# Minibinder variants against a DUF4279 domain-containing protein

Target, a DUF4279 domain-containing protein: MNKTKVKVEFVIVGDEFNPGLVTEKLQINPNEYWVKGDDIKGRNIKRKDSCWIIGTEYEESSDINNQIIKVLNKIQDKKSNLCELGEYFNLEYILLIIINIEENEKPAIYFENEVIQFMNDIKGKIDIDLYIF

Starting minibinder: MITLNIKIKPSDNDNVLKAEIDQPPPEGFEELVAPIESVEKLENGILKLKLVIVDQALARKYGDKPEVEIEVKESDVEKGSASVELEVDF

A model of the two together, with the target as the first chain:
């Protein structure tokens, strides 16, 4: 049994954009969103940017691409909409990969041409948060 | 600043150490974890651990990842009684 877990998120970040417009334009309900100035629950600080996020849950995984493909499948036909939104609202696009390594069980970490090309086409970036437990 | 109780225990599979936060998340935190970044064996059976304290739900853009160093006795880890109370400043 592989105890290492991977979570992949596609994160849209911008100053004061309306996440509801992203939902309407993409026809995808986000897993999480907030707007600049929202309170962070239980902490006396406020969100500095607005966000719209979709992704997987944490899943046992030996290959990050198992989670990447789930996220890419949701947005791969939205490239034109993402480019338009990004230029109009000056948005940042981030494919965030969170890896919780358990028991020194390292997953395969590599990127297929399809995800590389998609992220490049929308002028996004790929970010890996690696945690070793 | 928060106070955390952390338990250090061996892993079952690989003789690898794990740090566990031995309490529910404090107010304002959701997925607080303490991965071990490094382990150094010192003299007299002392283990020096560097931990990274992070809330994985909040870390995306706005969370800090403070590092702390602790020392525990290797014998306490083997017995399952290695724990430490520490203060973390986010």
């Amino acid at each position: 049994m592989n105890k290492t877990k991977v979570k992949v998120e596609f994160v849209i970040v911008g100053d004061e954009f309306n996440p509801g417009l992203v939902t309407e334009k993409l026809q995808i309900n986000p897993n999480e969103y907030w707007v600049k100035g929202d309170d962070i629950k239980g902490r006396n600080i406020k969100r500095k940017d607005s966000c719209w996020i979709i992704g997987t849950e944490y899943e046992e995984s030996s290959d990050i691409n198992n989670q990447i493909i789930k996220v890419l499948n949701k947005i791969q036909d939205k490239k034109s909409n993402l480019c338009e939104l990004g230029e109009y609202f000056n948005l940042e696009y981030i494919l965030l990969i969170i890896i919780n390594i358990e028991e020194n069980e390292k997953p395969a970490i590599y990127f297929e041409n399809e995800v590389i090309q998609f992220m490049n086409d929308i002028k996004g970036k790929i970010d890996i948060d690696l945690y070793i437990f | 600043m928060i106070t955390l109780n952390i338990k250090i225990k061996p892993s079952d599979n690989d003789n690898v150490l794990k740090a566990e936060i031995d309490q529910p998340p404090p107010e304002g935190f959701e997925e607080l974890v303490a991965p071990i970044e490094s382990v150094e064996k010192l003299e007299n059976g002392i283990l020096k651990l560097k931990l990274v304290i992070v809330d994985q739900a909040l870390a995306r853009k706005y969370g800090d990842k403070p590092e702390v160093e602790i020392e525990v006795k290797e014998s306490d880890v083997e017995k399952g009684s290695a724990s430490v109370e520490l203060e973390v400043d986010f």

Every structure and effect reported here came from computational prediction of the interface, not from measurement.

## The binder helix and surrounding loops

Round 1 applied L58R+R60M to the starting sequence, the initial working design. In the binder's helix, Leu58 grazed target Ile40 and Arg43. Arg60 formed salt bridges with target Glu9 and Glu32 and rested on Ile53 and Leu96, near the like-charged Lys7. The predicted effect was to reduce binding. No reliable pose emerged, so the loss of those salt bridges was only a possible cause.

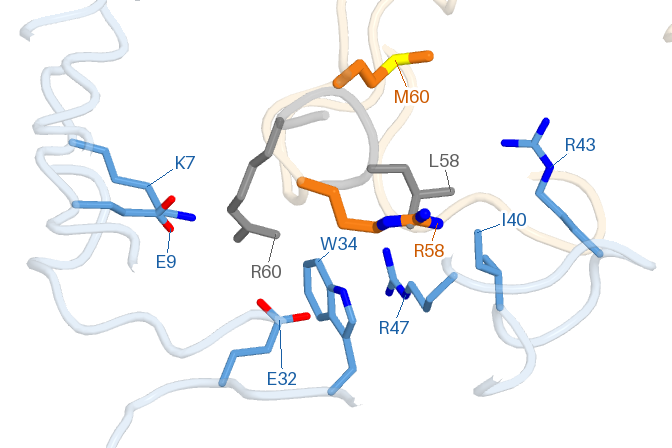
L58R+R60M laid onto the earlier pose near target Glu9, Glu32, Ile40 and Arg43, with old side chains gray, new ones orange and target residues blue. Only one of the repeated predictions is pictured each time, with dashes for its possible hydrogen bonds; the description keeps to bonds found in a majority of the models.

Round 2, V33L+L58F, enlarged both Leu58 and the binder's loop residue Val33, which lay against target Phe133. With this pair included, the binder was expected to underperform the working design. Its placement was uncertain. Both mutations kept hydrophobic character, suggesting a problem of size or shape.

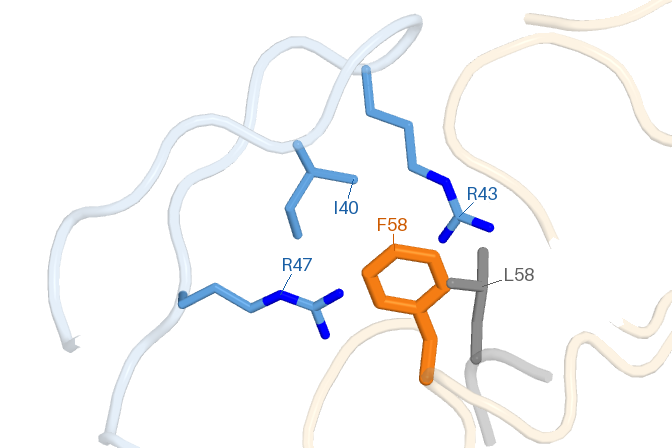
L58F beside target Ile40, Arg43 and Arg47.

Round 3, E31W+R60M, replaced binder Arg60 along with Glu31, a loop residue in slight contact with target Tyr58. Afterward, predicted affinity was lower, with no dependable pose. Methionine at 60 had now appeared in two weaker variants, though never alone.

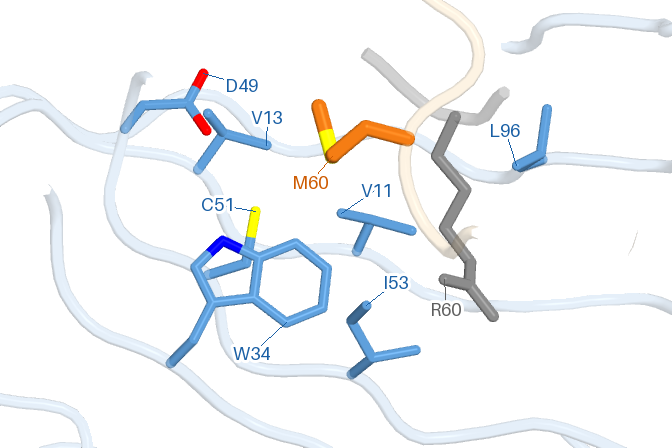
R60M among target Val11, Trp34, Ile53 and Leu96.

Round 4 was N13I+Q56I. Binder loop residue Asn13 brushed target Glu103, and helix residue Gln56 hydrogen-bonded to target Asn100. Modelled recognition of the target was poorer, and the binding geometry was unresolved. An isoleucine side chain cannot make that hydrogen bond, which may have contributed.

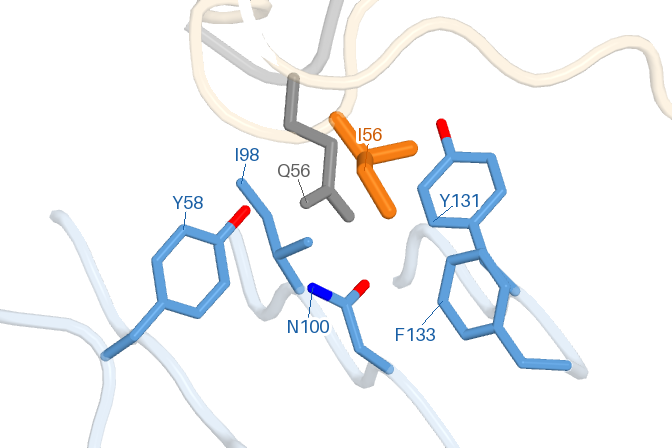
Q56I near target Tyr58, Asn100 and Tyr131.

Round 5, Q56A+L58F, shortened the same glutamine and enlarged the leucine beside target Ile40 and Arg43. In this binder, the pair reduced predicted binding. No trustworthy pose showed whether the missing amide or the added ring mattered more.

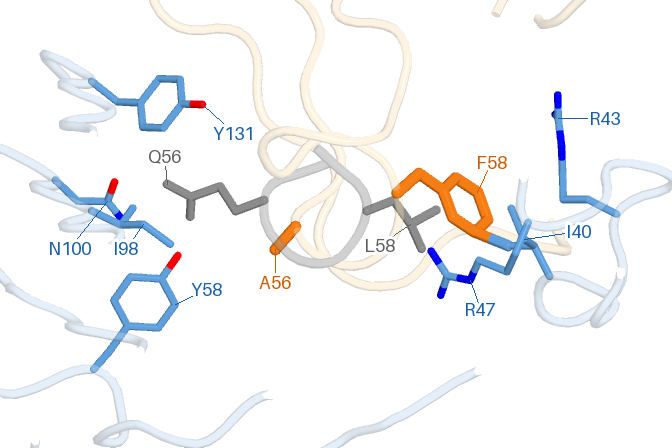
Q56A+L58F with target Ile40, Arg43, Asn100 and Tyr131.

Round 6 was F29R+A59V. Binder loop residue Phe29 just reached target Arg43, and helix residue Ala59 skimmed target Tyr131. The computed effect was to weaken binding. The complex was poorly defined, but repulsion from target Arg43 and a β-branched valine in the helix were both plausible costs. The starting sequence remained the working design.

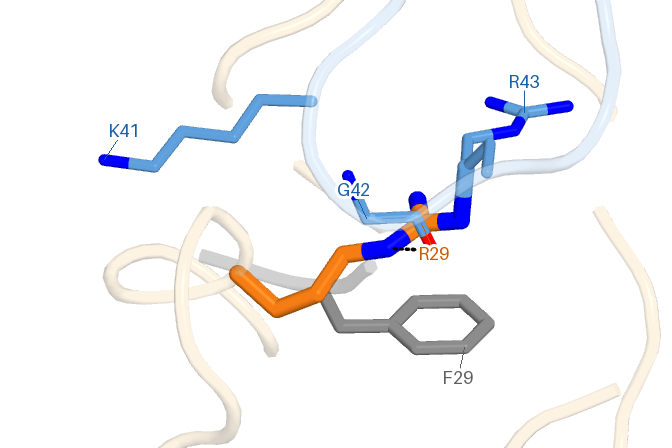
F29R beside target Lys41, Gly42 and Arg43.

## The edges near target Arg43 and Phe133

Round 7, V16A+F90L, trimmed two binder loop residues: Val16, lightly touching target Phe133, and Phe90, lightly touching target Arg43. With both mutations, the binder was predicted to outbind the working design, and they were carried forward.

Ala16 had no steady target contact, while Leu90 made a backbone hydrogen bond with target Arg43. Elsewhere, binder Glu31 gained a hydrogen bond to target Tyr58, and binder Pro35 lost its packing against target Tyr131. Smaller side chains may have let the loops settle differently, but neither mutation was isolated.

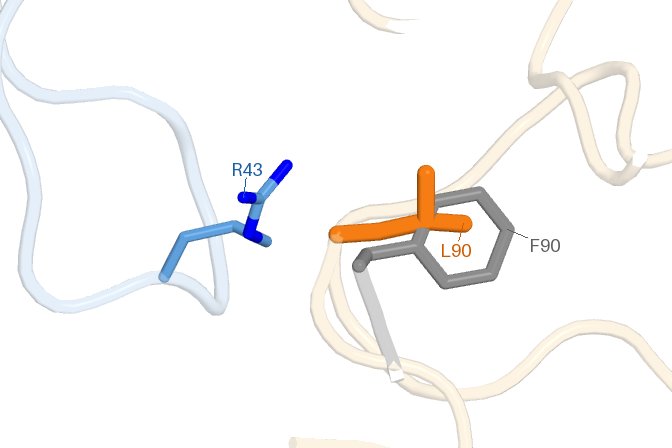
F90L next to target Arg43.

Round 8 was I36F+L58Q. Binder loop residue Ile36 made marginal contact with target Ile132, as Leu58 did with target Arg43 and Arg47. Computed affinity fell, and the pair was dropped. Without a credible pose, these faint contacts did not explain the loss.

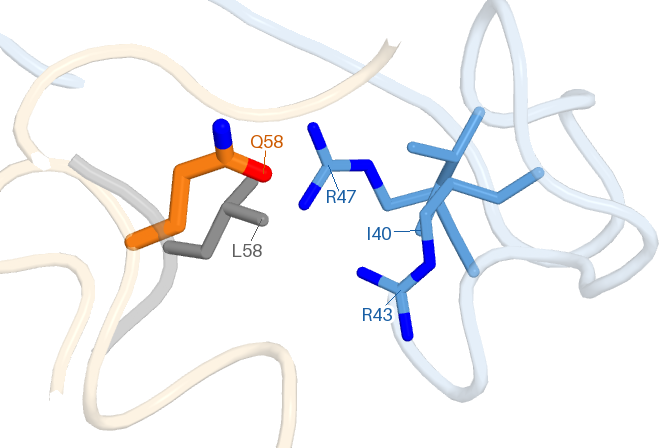
L58Q laid onto the earlier pose near target Ile40, Arg43 and Arg47.

## The helix against the target's strands

Round 9, I36L+R60W, changed the isoleucine beside target Ile132 and the arginine bridging target Glu9 and Glu32. Predicted recognition was intact but about the same, so the working design stayed.

Leu36 still grazed target Ile132, while Trp60 lay against target Val11, Val13, Trp34, Cys51, Ile94 and Leu96. Binder Gly28 gained a backbone hydrogen bond with target Lys41, and binder Lys61 a salt bridge with target Asp49, although binder Glu30 approached the like-charged target Glu32. Hydrophobic packing may have offset the lost salt bridges. A charge at position 60 appeared dispensable.

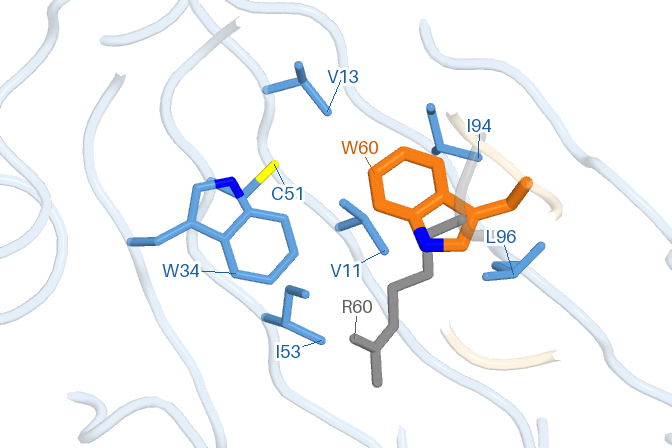
R60W among target Val11, Val13, Trp34, Ile94 and Leu96.

Round 10, R60P+Y62K, replaced that arginine and binder Tyr62, a helix residue then barely reaching target Glu92. The pair lowered modelled binding and was not kept. No convincing pose resulted. Proline, which lacks a backbone NH, may have disturbed the helix.

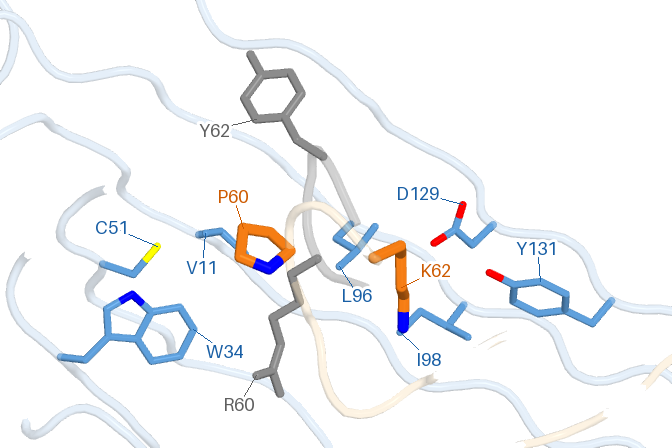
R60P+Y62K near target Trp34, Leu96, Asp129 and Tyr131.

Round 11, Q56K+R60P, changed binder Arg60 together with Gln56, which bonded to target Asn100 and leaned on target Tyr131. The predicted effect was to reduce binding sharply, leaving the pose undetermined. The larger loss than in round 10 hinted that replacing Gln56 compounded any harm from proline.

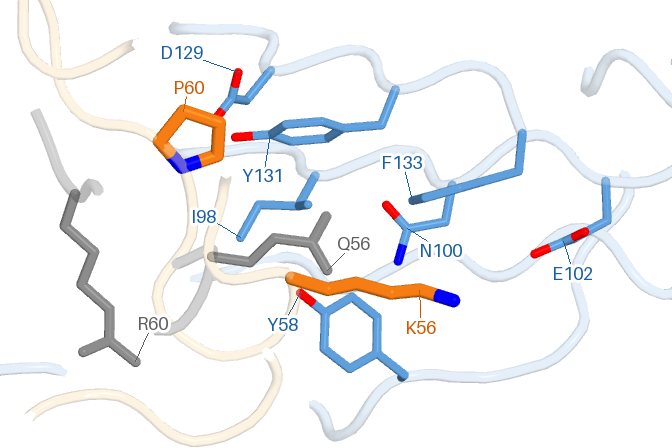
Q56K+R60P laid onto the earlier pose near target Tyr58, Asn100 and Tyr131.

## The loop facing target Glu103

Round 12 was D14G+F29I, both in binder loops. Asp14 skimmed target Asn104, and Phe29 now rested on target Arg43. Carrying these mutations, the binder was expected to outbind the working design, and it took over that role.

Ile29 preserved the packing, and Gly14 lightly touched target Glu103. Binder Asp12 and Asn15 gained backbone hydrogen bonds to that glutamate, with Asn15 also packing against it, while binder Val54 lost its packing against target Tyr131. Glycine's flexibility and the removal of a negative charge may have helped the loop fit, though Ile29 could also have contributed.

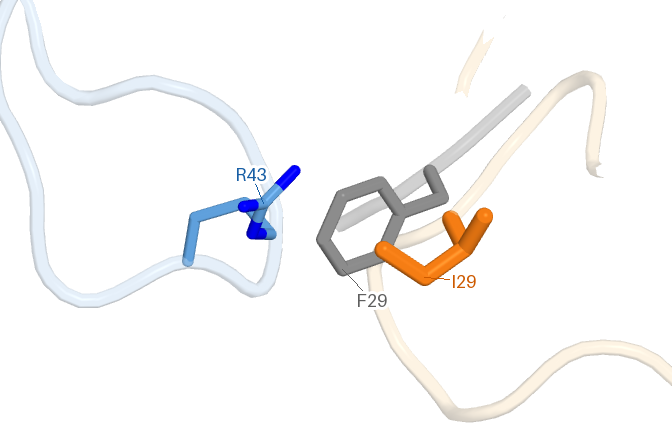
F29I beside target Arg43.

Round 13, D12K+N13E, changed two binder residues with backbone hydrogen bonds to target Glu103, against which Asn13 also packed. Predicted affinity was essentially unchanged, and the pair was not adopted. Those contacts persisted, probably because backbone bonds depend little on side-chain identity. Glu13 sat near the like-charged target Glu103 and Glu105, a cost that binder Lys12 may have balanced.

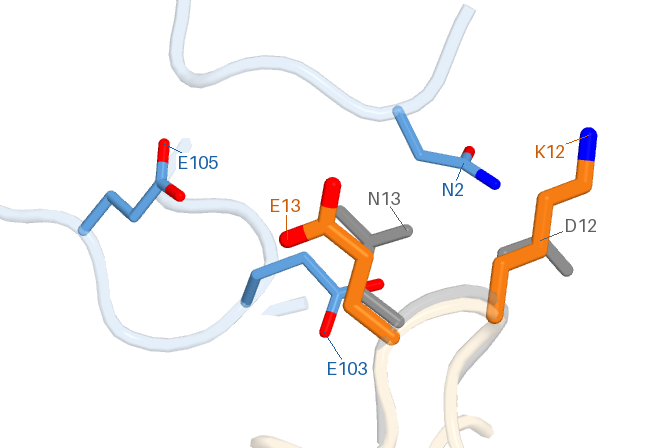
D12K+N13E with target Asn2, Glu103 and Glu105.

Round 14 was A16G+Q56R. Binder Ala16 brushed target Glu103, Asn104 and Phe133, while Gln56 still engaged target Asn100 and Tyr131. Modelled recognition was far poorer, with no reliable placement. Both variants with a positive charge at 56 had now fared very badly, although here another glycine might also have loosened the loop.

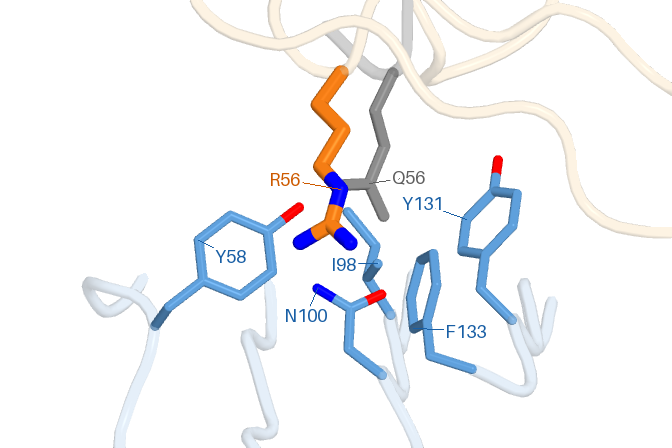
Q56R near target Tyr58, Asn100 and Tyr131.

Round 15 was N15D+E31L. Binder Asn15 made backbone hydrogen bonds with target Glu103 and Asn104 and packed against the former, while Glu31 only grazed target Tyr58. The pair greatly reduced predicted binding and was discarded. The pose was uncertain, but aspartate may have been repelled by target Glu103, and leucine removed a potential hydrogen-bond partner for target Tyr58.

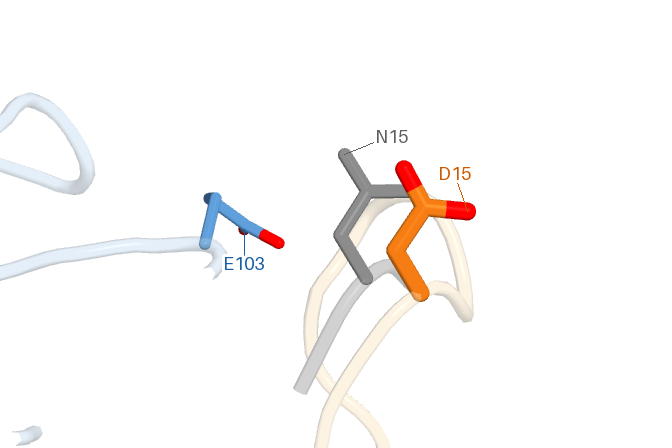
N15D laid onto the earlier pose beside target Glu103.

## The surface around target Trp34

Round 16 was E37D+K61Y. Binder strand residue Glu37 made slight contact with target Ile132, and helix residue Lys61 lay against target Trp34. The predicted effect was to improve binding greatly, and both mutations were kept.

Tyr61 packed against target Trp34, Ile53 and Leu96 and hydrogen-bonded to target Glu9, which lost its salt bridge with binder Arg60. Tyrosine seemed suited to this mixed surface, offering a ring to the hydrophobic residues and a hydroxyl to the acid. Asp37 had no lasting target contact, but its contribution was not tested separately.

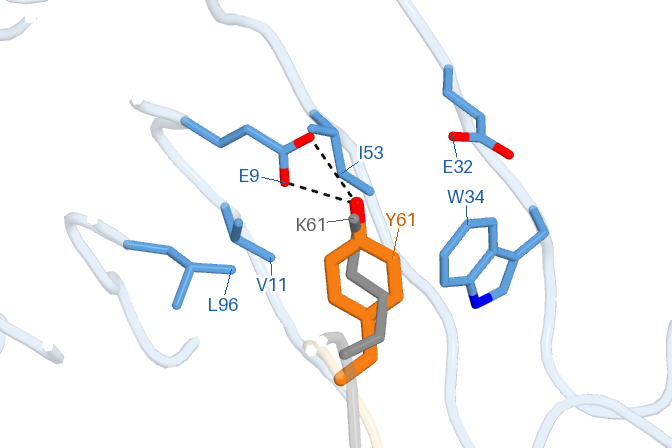
K61Y among target Glu9, Trp34, Ile53 and Leu96.

## The whole interface

The best design carried D14G+V16A+F29I+E37D+K61Y+F90L and was predicted to bind far better than the start.

Its sequence: MITLNIKIKPSDNGNALKAEIDQPPPEGIEELVAPIDSVEKLENGILKLKLVIVDQALARYYGDKPEVEIEVKESDVEKGSASVELEVDL

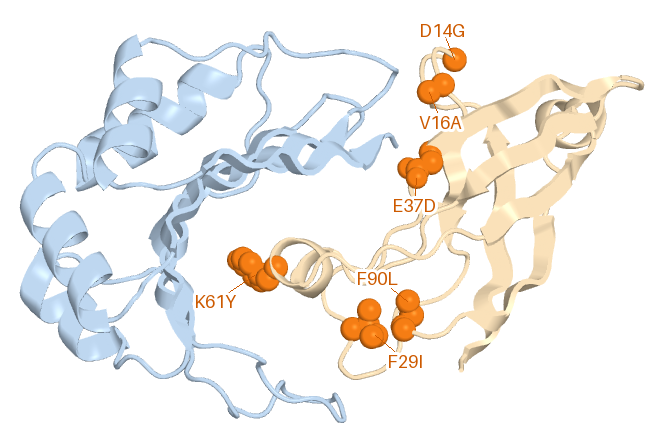
The whole complex, with the target pale blue, the binder pale orange and side chains differing from the start as orange spheres.

The predictions favored a binder helix presenting Tyr61 to the target's Trp34 patch and a neutral, polar Gln56 to target Tyr58, Asn100 and Tyr131. Position 60 accepted large side chains: arginine, which ended up bonded to target Tyr58 and packed against target Leu96 and Ile98, or tryptophan in an earlier variant.

Around the helix, they favored binder loop 12–16 gripping target Glu103 mainly through backbone bonds, with small residues at 14 and 16, and aliphatic Ile29 and Leu90 beside target Arg43. Nonpolar binder Val33 and Pro35 covered target Phe133. Binder Lys18, Asp55 and Lys65, never mutated, formed salt bridges with target Glu102, Arg43 and Asp129, respectively.

The predictions disfavored variants that replaced binder Gln56, especially with a positive charge, replaced Leu58, or placed proline or methionine at 60, aspartate at 15, arginine at 29 or a hydrophobic residue at 31. Because all mutations came in pairs, each single-position preference remained an inference.